The target is a FeoA-like domain-containing protein from Corynebacterium, of a family associated with ferrous iron transport. Its site combines an exposed strand edge with a neighbouring helical patch, where hydrophobic side chains lie among charged ones.

Target sequence: MNTEAPTCLTQLGLNCTAQICSVDDCAMSRSTCRRLAELGLRAGQSITVVQKIAGGGRIVKASSVRYALDKQLASAIQVRTA

Starting design, a 71-residue minibinder: SSFADLIIEFVEEEFGVRVSPKKKKILRRRVRRYLRRLAKKYGEENHRLSFFEIDEEFLRDLERIFREVLN

This is the structural model for those sequences.
């Protein structure tokens, strides 16, 4: 798990699963940070990219729930493959 | 560049449809209004979402919006 450098979520391939290493919240609104924490989207959470959107957004799956992420948020999530 | 465009592309992919540029303009307005309501519900300060859950209610709401515009 720790044998590869972290990459951002936007670099994770379609249908690939990784674990969240960190979320860069410098540019996020307070409510976005709160909602991410409440949903458990934080370091240690497994996340899978299930759809790539042409504008850079991603559809992901975590804990059996699908989320739509805009490009900025997807770029702020660092992941590491298993 | 807007989250509404991301949603329209998501629906096109999910349902295998193509939306004309004229209809996309109408859809953007409707989807933006819907997203602002969701942002208010979640307490987003600028009424703009960076992410949201794709649950059954969301899919039903989007399907209804698309049907109304594409008919």
């Amino acid at each position: 798990m720790n044998t590869e450098a972290p990459t951002c979520l936007t670099q994770l391939g379609l249908n690939c699963t990784a674990q969240i290493c960190s979320v860069d919240d410098c540019a996020m609104s307070r409510s976005t940070c709160r909602r991410l924490a409440e949903l458990g989207l934080r370091a240690g959470q497994s996340i899978t990219v299930v759809q790539k959107i042409a504008g850079g957004g991603r559809i992901v799956k975590a804990s059996s729930v699908r989320y739509a992420l805009d490009k900025q948020l997807a770029s702020a999530i660092q992941v590491r493959t298993a | 560049s807007s989250f509404a465009d991301l949603i329209i592309e998501f629906v096109e992919e999910e349902f295998g449809v193509r939306v004309s540029p004229k209809k996309k303009k109408i859809l953007r307005r409707r989807v933006r209004r819907y997203l602002r309501r969701l942002a208010k519900k979640y307490g987003e300060e600028n009424h703009r979402l960076s992410f949201f859950e794709i649950d059954e209610e969301f899919l039903r709401d989007l399907e209804r919006i698309f049907r109304e515009v594409l008919n």

Every binding outcome here, like every structure, is computed rather than measured. Each trial modifies the parent, the best design so far, and is compared with it.

## Trial 1: Y42L

Y42L is predicted to help binding and is carried forward. In the binder's second helix, tyrosine and leucine both rest against target R35. Leucine may suit the arginine's aliphatic stem better, but the contacts do not explain the gain.

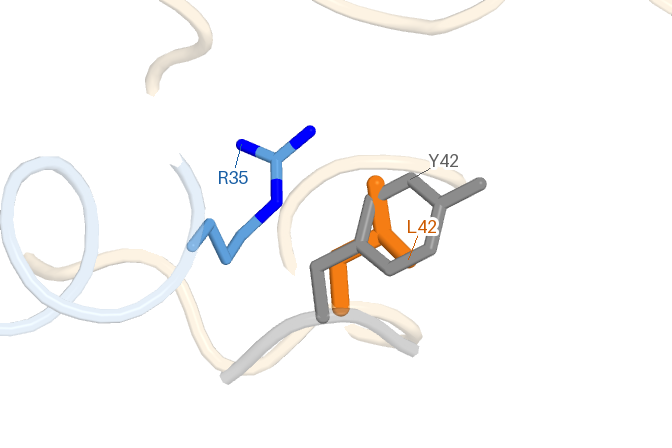
Y42L beside target R35, with the old side chain gray, the new one orange and target residues blue. These views use one predicted model apiece and draw its polar contacts as dashes; the text goes by what most predictions agree on, which may be fewer bonds.

## Trial 2: E14W/E53F

The computation has E14W/E53F weakening binding greatly. In the binder's first helix, E14 forms a salt bridge with target R66, whereas tryptophan only lies against it. Position 53, on the binder's strand, touches target V65 and Y67 either way. Binder L42, E44 and F52 also lose contacts. The missing charge pair is a plausible cause, though neither substitution is tested alone.

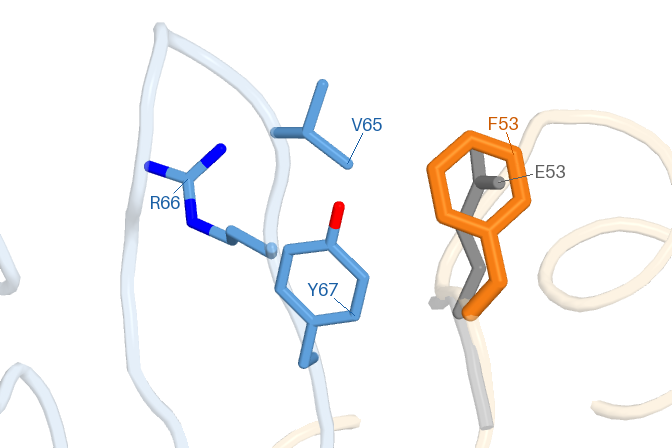
E53F with target V65, R66 and Y67.

## Trial 3: L6N/L42V

Predicted binding after L6N/L42V is worse than the parent's. L6, in the binder's first helix, meets target I53 and G57, while the polar asparagine reaches only I53. Binder V42 still touches target R35. Reduced hydrophobic contact at position 6 may be responsible, but the valine could contribute.

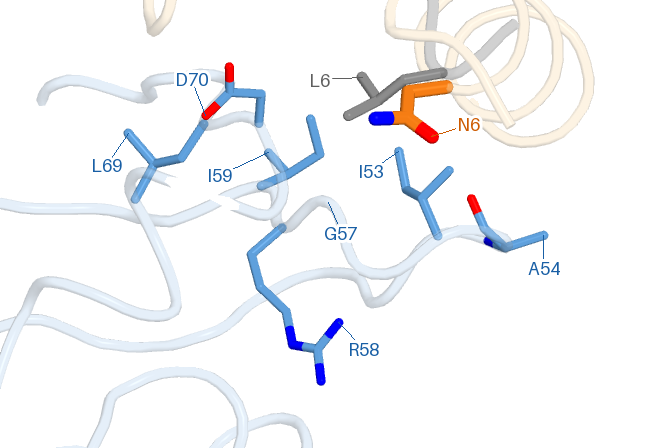
L6N near target I53, G57 and I59.

## Trial 4: L49H/L59Y

L49H/L59Y is expected to hurt binding badly. Binder loop residue L49 grazes target R35 and D70, and histidine grazes only D70. Position 59, in the binder's third helix, stays at the fringe of target R66. Elsewhere, binder E13 gains contact with target Q51, but binder L42 and F52 lose packing and F51 loses its backbone hydrogen bond to target R35. These leucines may therefore support the binder's own shape.

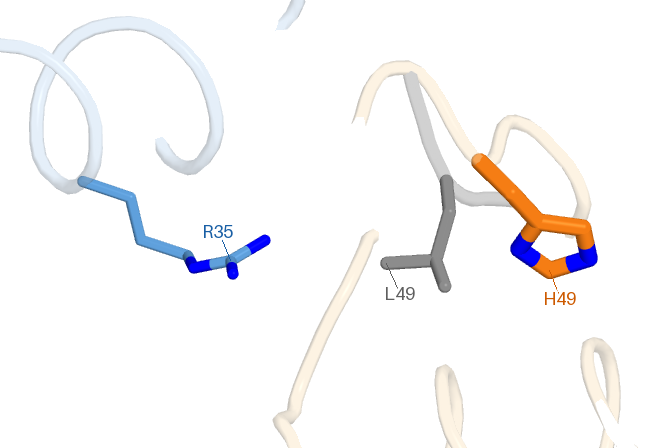
L49H beside target R35.

## Trial 5: F3R/E13H

F3R/E13H is predicted to strengthen binding, and both first-helix substitutions join the parent. Binder F3 lies against target A68, L69 and D70, and arginine trades that packing for a salt bridge with D70. Histidine settles against target Q51, which binder E13 scarcely reached. Either change could outweigh the contacts lost between binder L6 and target G57 and between binder E44 and target T32.

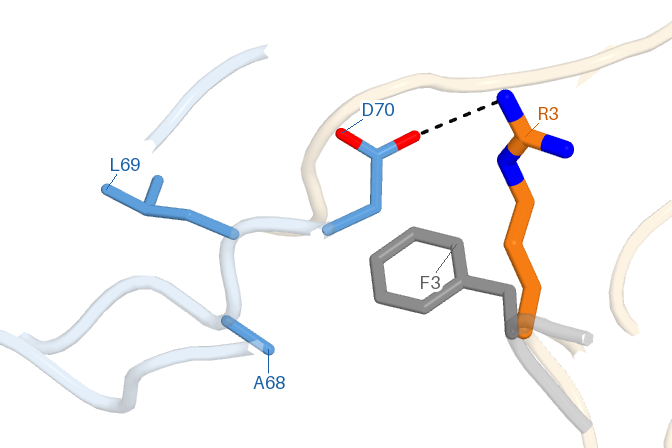
F3R with target A68, L69 and D70.

## Trial 6: L6R/E9D

Modelled binding after L6R/E9D is far worse than the parent's. Binder L6 now sits against target I53 and D70. Arginine keeps I53 but leaves D70 for A54, hydrogen bonding to its backbone. Nearby, binder E9 touches target I53 and bonds to the A54 backbone, while aspartate holds no lasting contact, probably because it is one carbon shorter. The two effects cannot be separated.

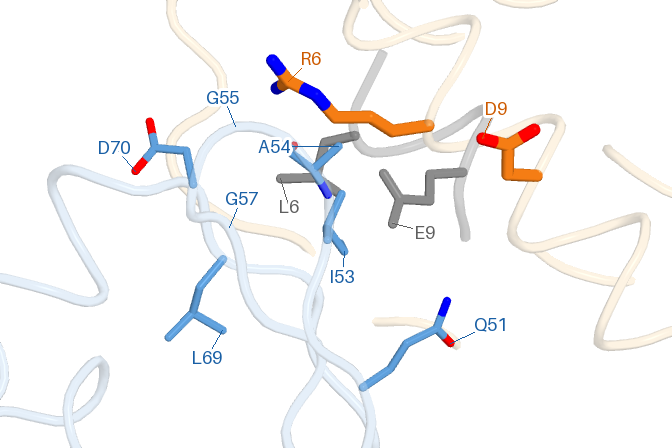
L6R/E9D near target I53, A54 and D70.

## Trial 7: H13N/R64K

H13N/R64K seems not to matter for predicted binding, so the parent stays. Asparagine replaces histidine's packing against target Q51 with a hydrogen bond, apparently a fair exchange beside a polar amide. Position 64, in the binder's third helix, makes no stable target contact with either side chain.

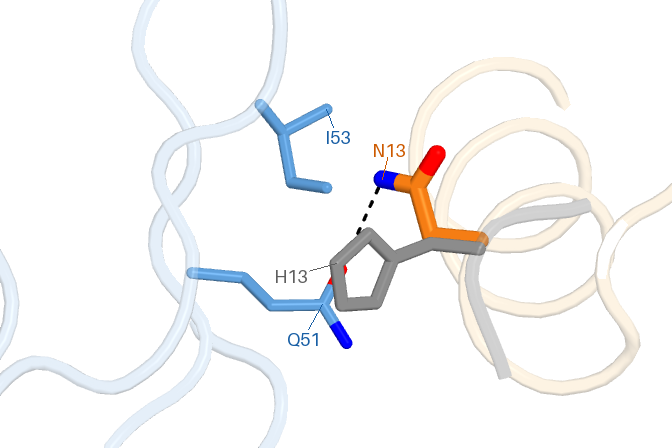
H13N with target Q51 and I53.

## Trial 8: F51Y/L59Y

F51Y/L59Y is computed to weaken binding sharply. From the binder's strand, F51 nestles among target T32, R35, L36, L39, Y67, L69 and L73. Tyrosine hydrogen bonds to R35 but loses T32 and Y67, suggesting that its hydroxyl fits this largely hydrophobic pocket poorly. However, L59Y, which again only skims target R66, also features in the large decline of trial 4 and may share the blame.

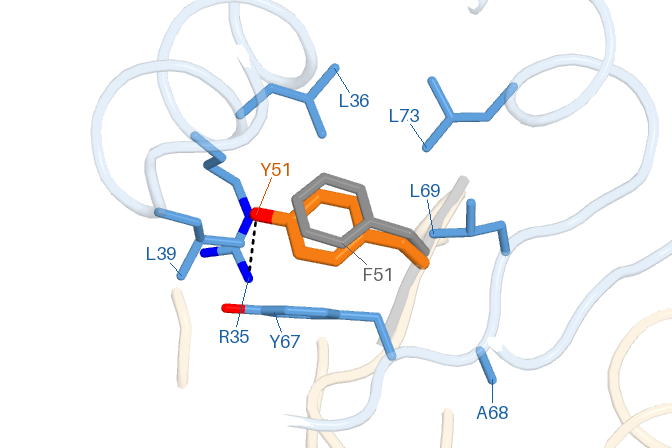
F51Y among target R35, L36, L39, Y67, L69 and L73.

## Trial 9: I54Q

Expected binding after I54Q falls far below the parent's. In the loop following the binder's strand, I54 contacts target I59, R66, Y67 and A68 and pairs its backbone with that of R66. With glutamine, the binder cannot be placed reliably, so its new contacts are unknown. A polar amide is probably a poor match for this hydrophobic patch.

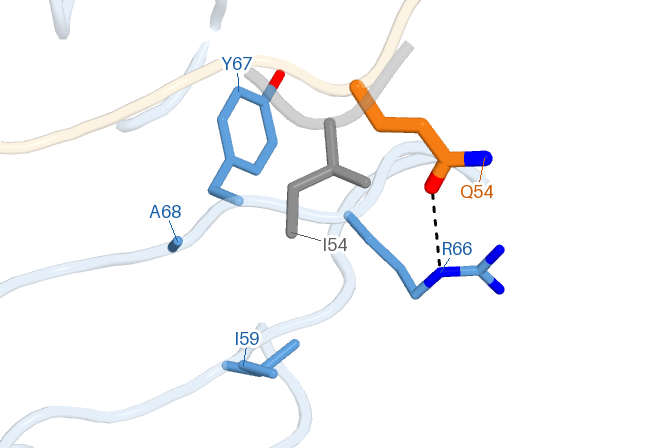
I54Q with target I59, R66, Y67 and A68.

## Trial 10: E9K

E9K is predicted to hurt binding. Lysine retains the contact with target I53 and the hydrogen bond to the A54 backbone, and adds packing against A54, so the contacts do not account for the decline. A positive charge may be unwelcome on a target surface that includes K52.

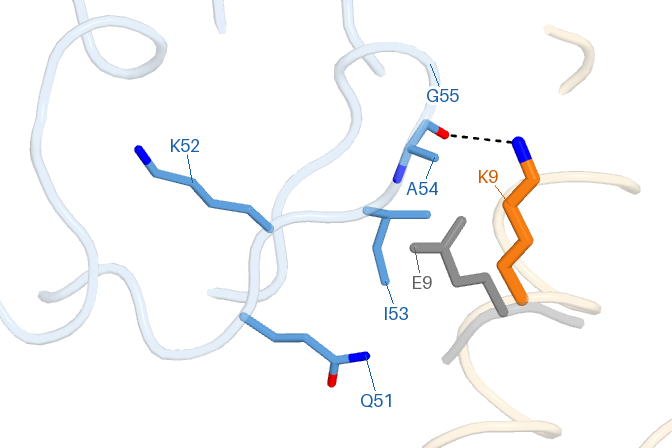
E9K near target K52, I53 and A54.

## Trial 11: S50W/F51S

In the computation, S50W/F51S weakens binding greatly. Binder loop residue S50 touches target L73 and shares a backbone hydrogen bond with D70. Tryptophan keeps both, spreads onto target T32, D70 and Q72, and hydrogen bonds to T32. Serine at binder position 51, however, hardly reaches the pocket that phenylalanine filled. The emptied pocket is the likelier cause, although S50W is not tested alone.

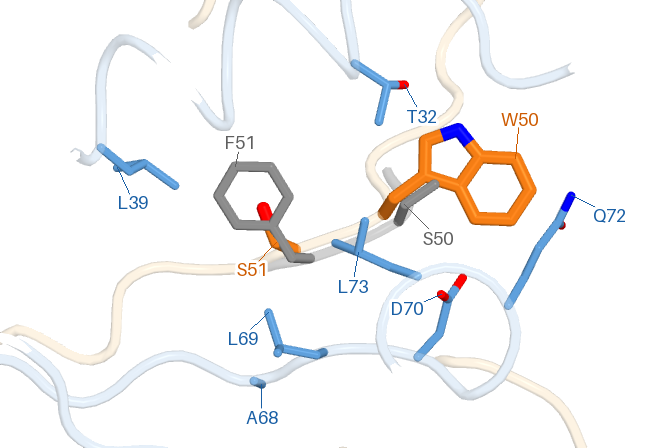
S50W/F51S with target T32, L39, D70, Q72 and L73.

## Trial 12: L6F

Predicted binding after L6F is poorer than the parent's. The ring keeps target I53, gives up D70 and reaches G57, I59, A68 and L69. Broader contact is not necessarily a better fit, and the extra bulk may disturb how the binder's first helix sits.

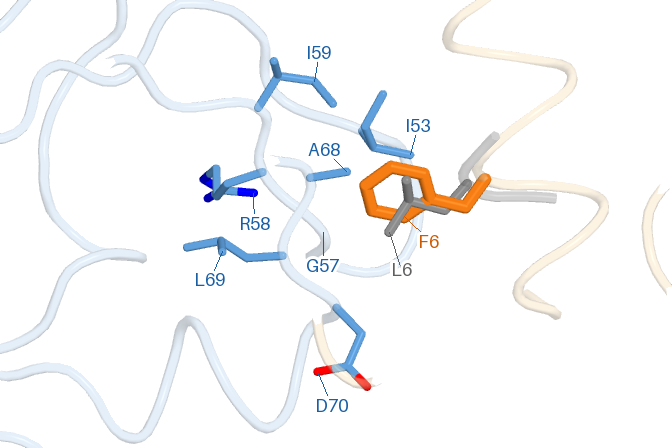
L6F among target I53, G57, I59, A68 and L69.

## Trial 13: F52I

F52I makes no clear difference to modelled binding and is not kept. This residue of the binder's strand loses its packing against target A68 but retains their backbone hydrogen bond. Binder F10 gains contact with target R66, and binder E44 gains hydrogen bonds to target S29 and T32, perhaps compensating for the missing ring.

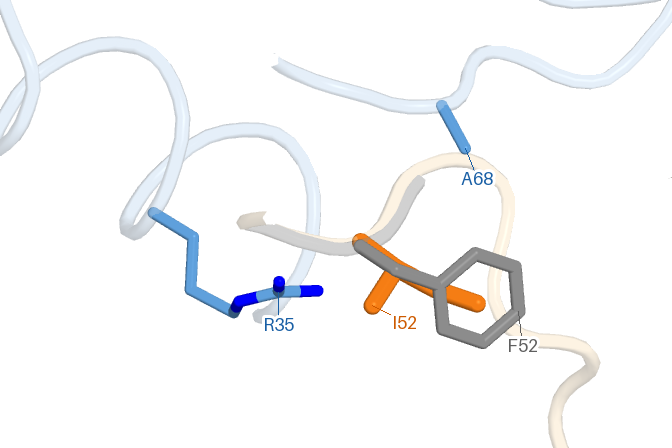
F52I with target R35 and A68.

## Trial 14: L42Q/L59D

L42Q/L59D is predicted to weaken binding. In this parent, both binder leucines only brush the target. Glutamine adds a hydrogen bond to target R35 and aspartate a salt bridge to target R66, so the contacts leave the decline unexplained. Stripping water from these polar groups, or losing leucine packing within the binder, may cost more than the new bonds return.

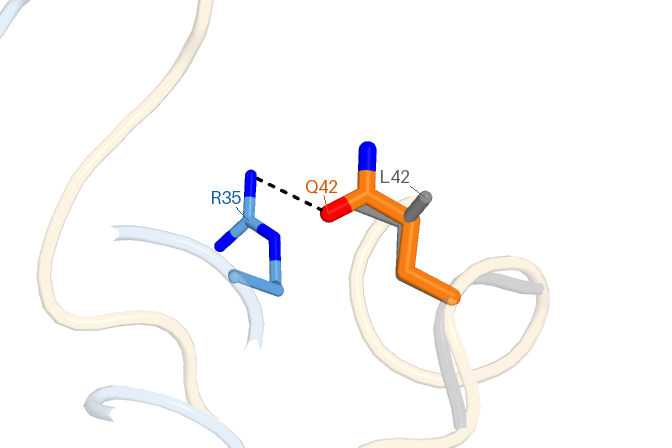
L42Q beside target R35.

## Trial 15: L6H

Computed binding after L6H is worse than the parent's. Histidine keeps target I53 and hydrogen bonds to the A54 backbone, but loses D70. Alongside the asparagine, arginine and phenylalanine variants, this suggests that binder position 6 prefers a medium-sized aliphatic side chain.

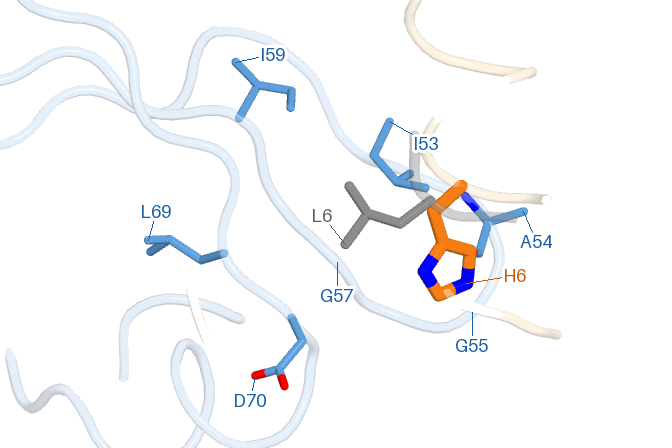
L6H near target I53, A54 and D70.

## Trial 16: F52V

F52V is expected to help binding and is carried forward. Like isoleucine, valine keeps the backbone hydrogen bond with target A68 and loses the packing there. Binder F10 gains contact with target R66, while binder E44 bonds to target T32 and leans on R35. Valine and isoleucine both favor strands, so that preference alone cannot explain their different outcomes. Valine's smaller size may let the interface settle better.

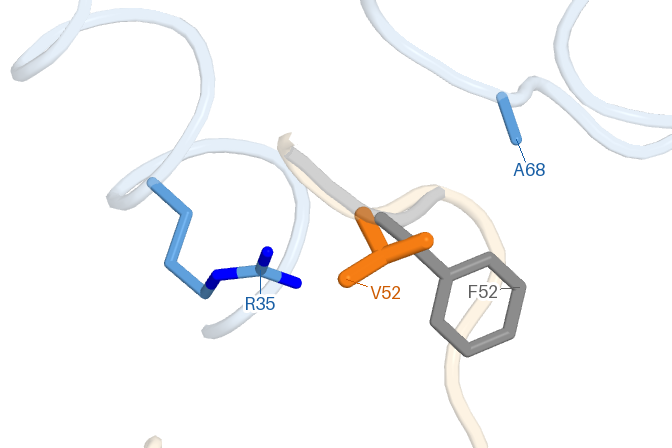
F52V with target R35 and A68.

## The resulting design

The best design overall carries F3R/E13H/Y42L/F52V and is predicted to bind far better than the start.

Final sequence: SSRADLIIEFVEHEFGVRVSPKKKKILRRRVRRYLRRLAKKLGEENHRLSFVEIDEEFLRDLERIFREVLN

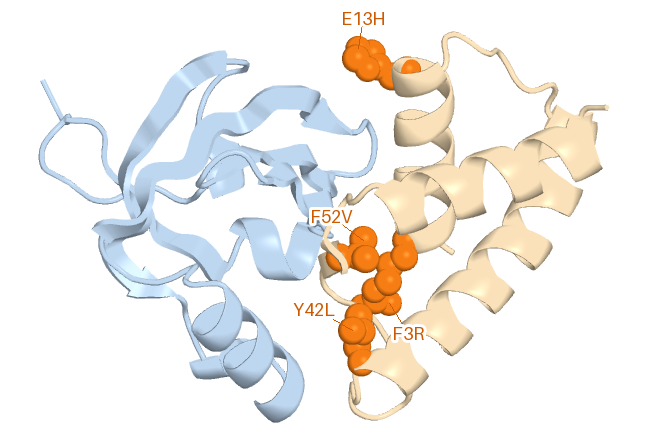
The whole final complex, with the target pale blue, the binder pale orange and side chains that differ from the start as orange spheres.

## What this target wants

The predictions favor a binder that pairs with the target's strand edge, through backbone hydrogen bonds from binder positions 50, 52 and 54 to target D70, A68 and R66. Hydrophobic side chains anchor this segment, with binder F51 in the pocket lined by target L36, L39, L69 and L73, and binder I54 against target I59. Between them, a small valine does best of the residues tried.

On the binder's first helix, they favor leucine at 6 and glutamate at 9, beside target I53 and A54, while position 13 appears to accept histidine or asparagine. Complementary charges surround the core: binder R3, E14 and E44 pair with target D70, R66 and R35, respectively, although no trial isolates these bridges. Leucine is preferred to tyrosine at binder position 42.

The predictions argue against a polar residue at binder position 54, aromatic or polar residues at 6, and charge reversal at 9. Paired substitutions also caution against altering binder F51, E14, L49 or L59. Added contacts alone are no assurance of better predicted binding.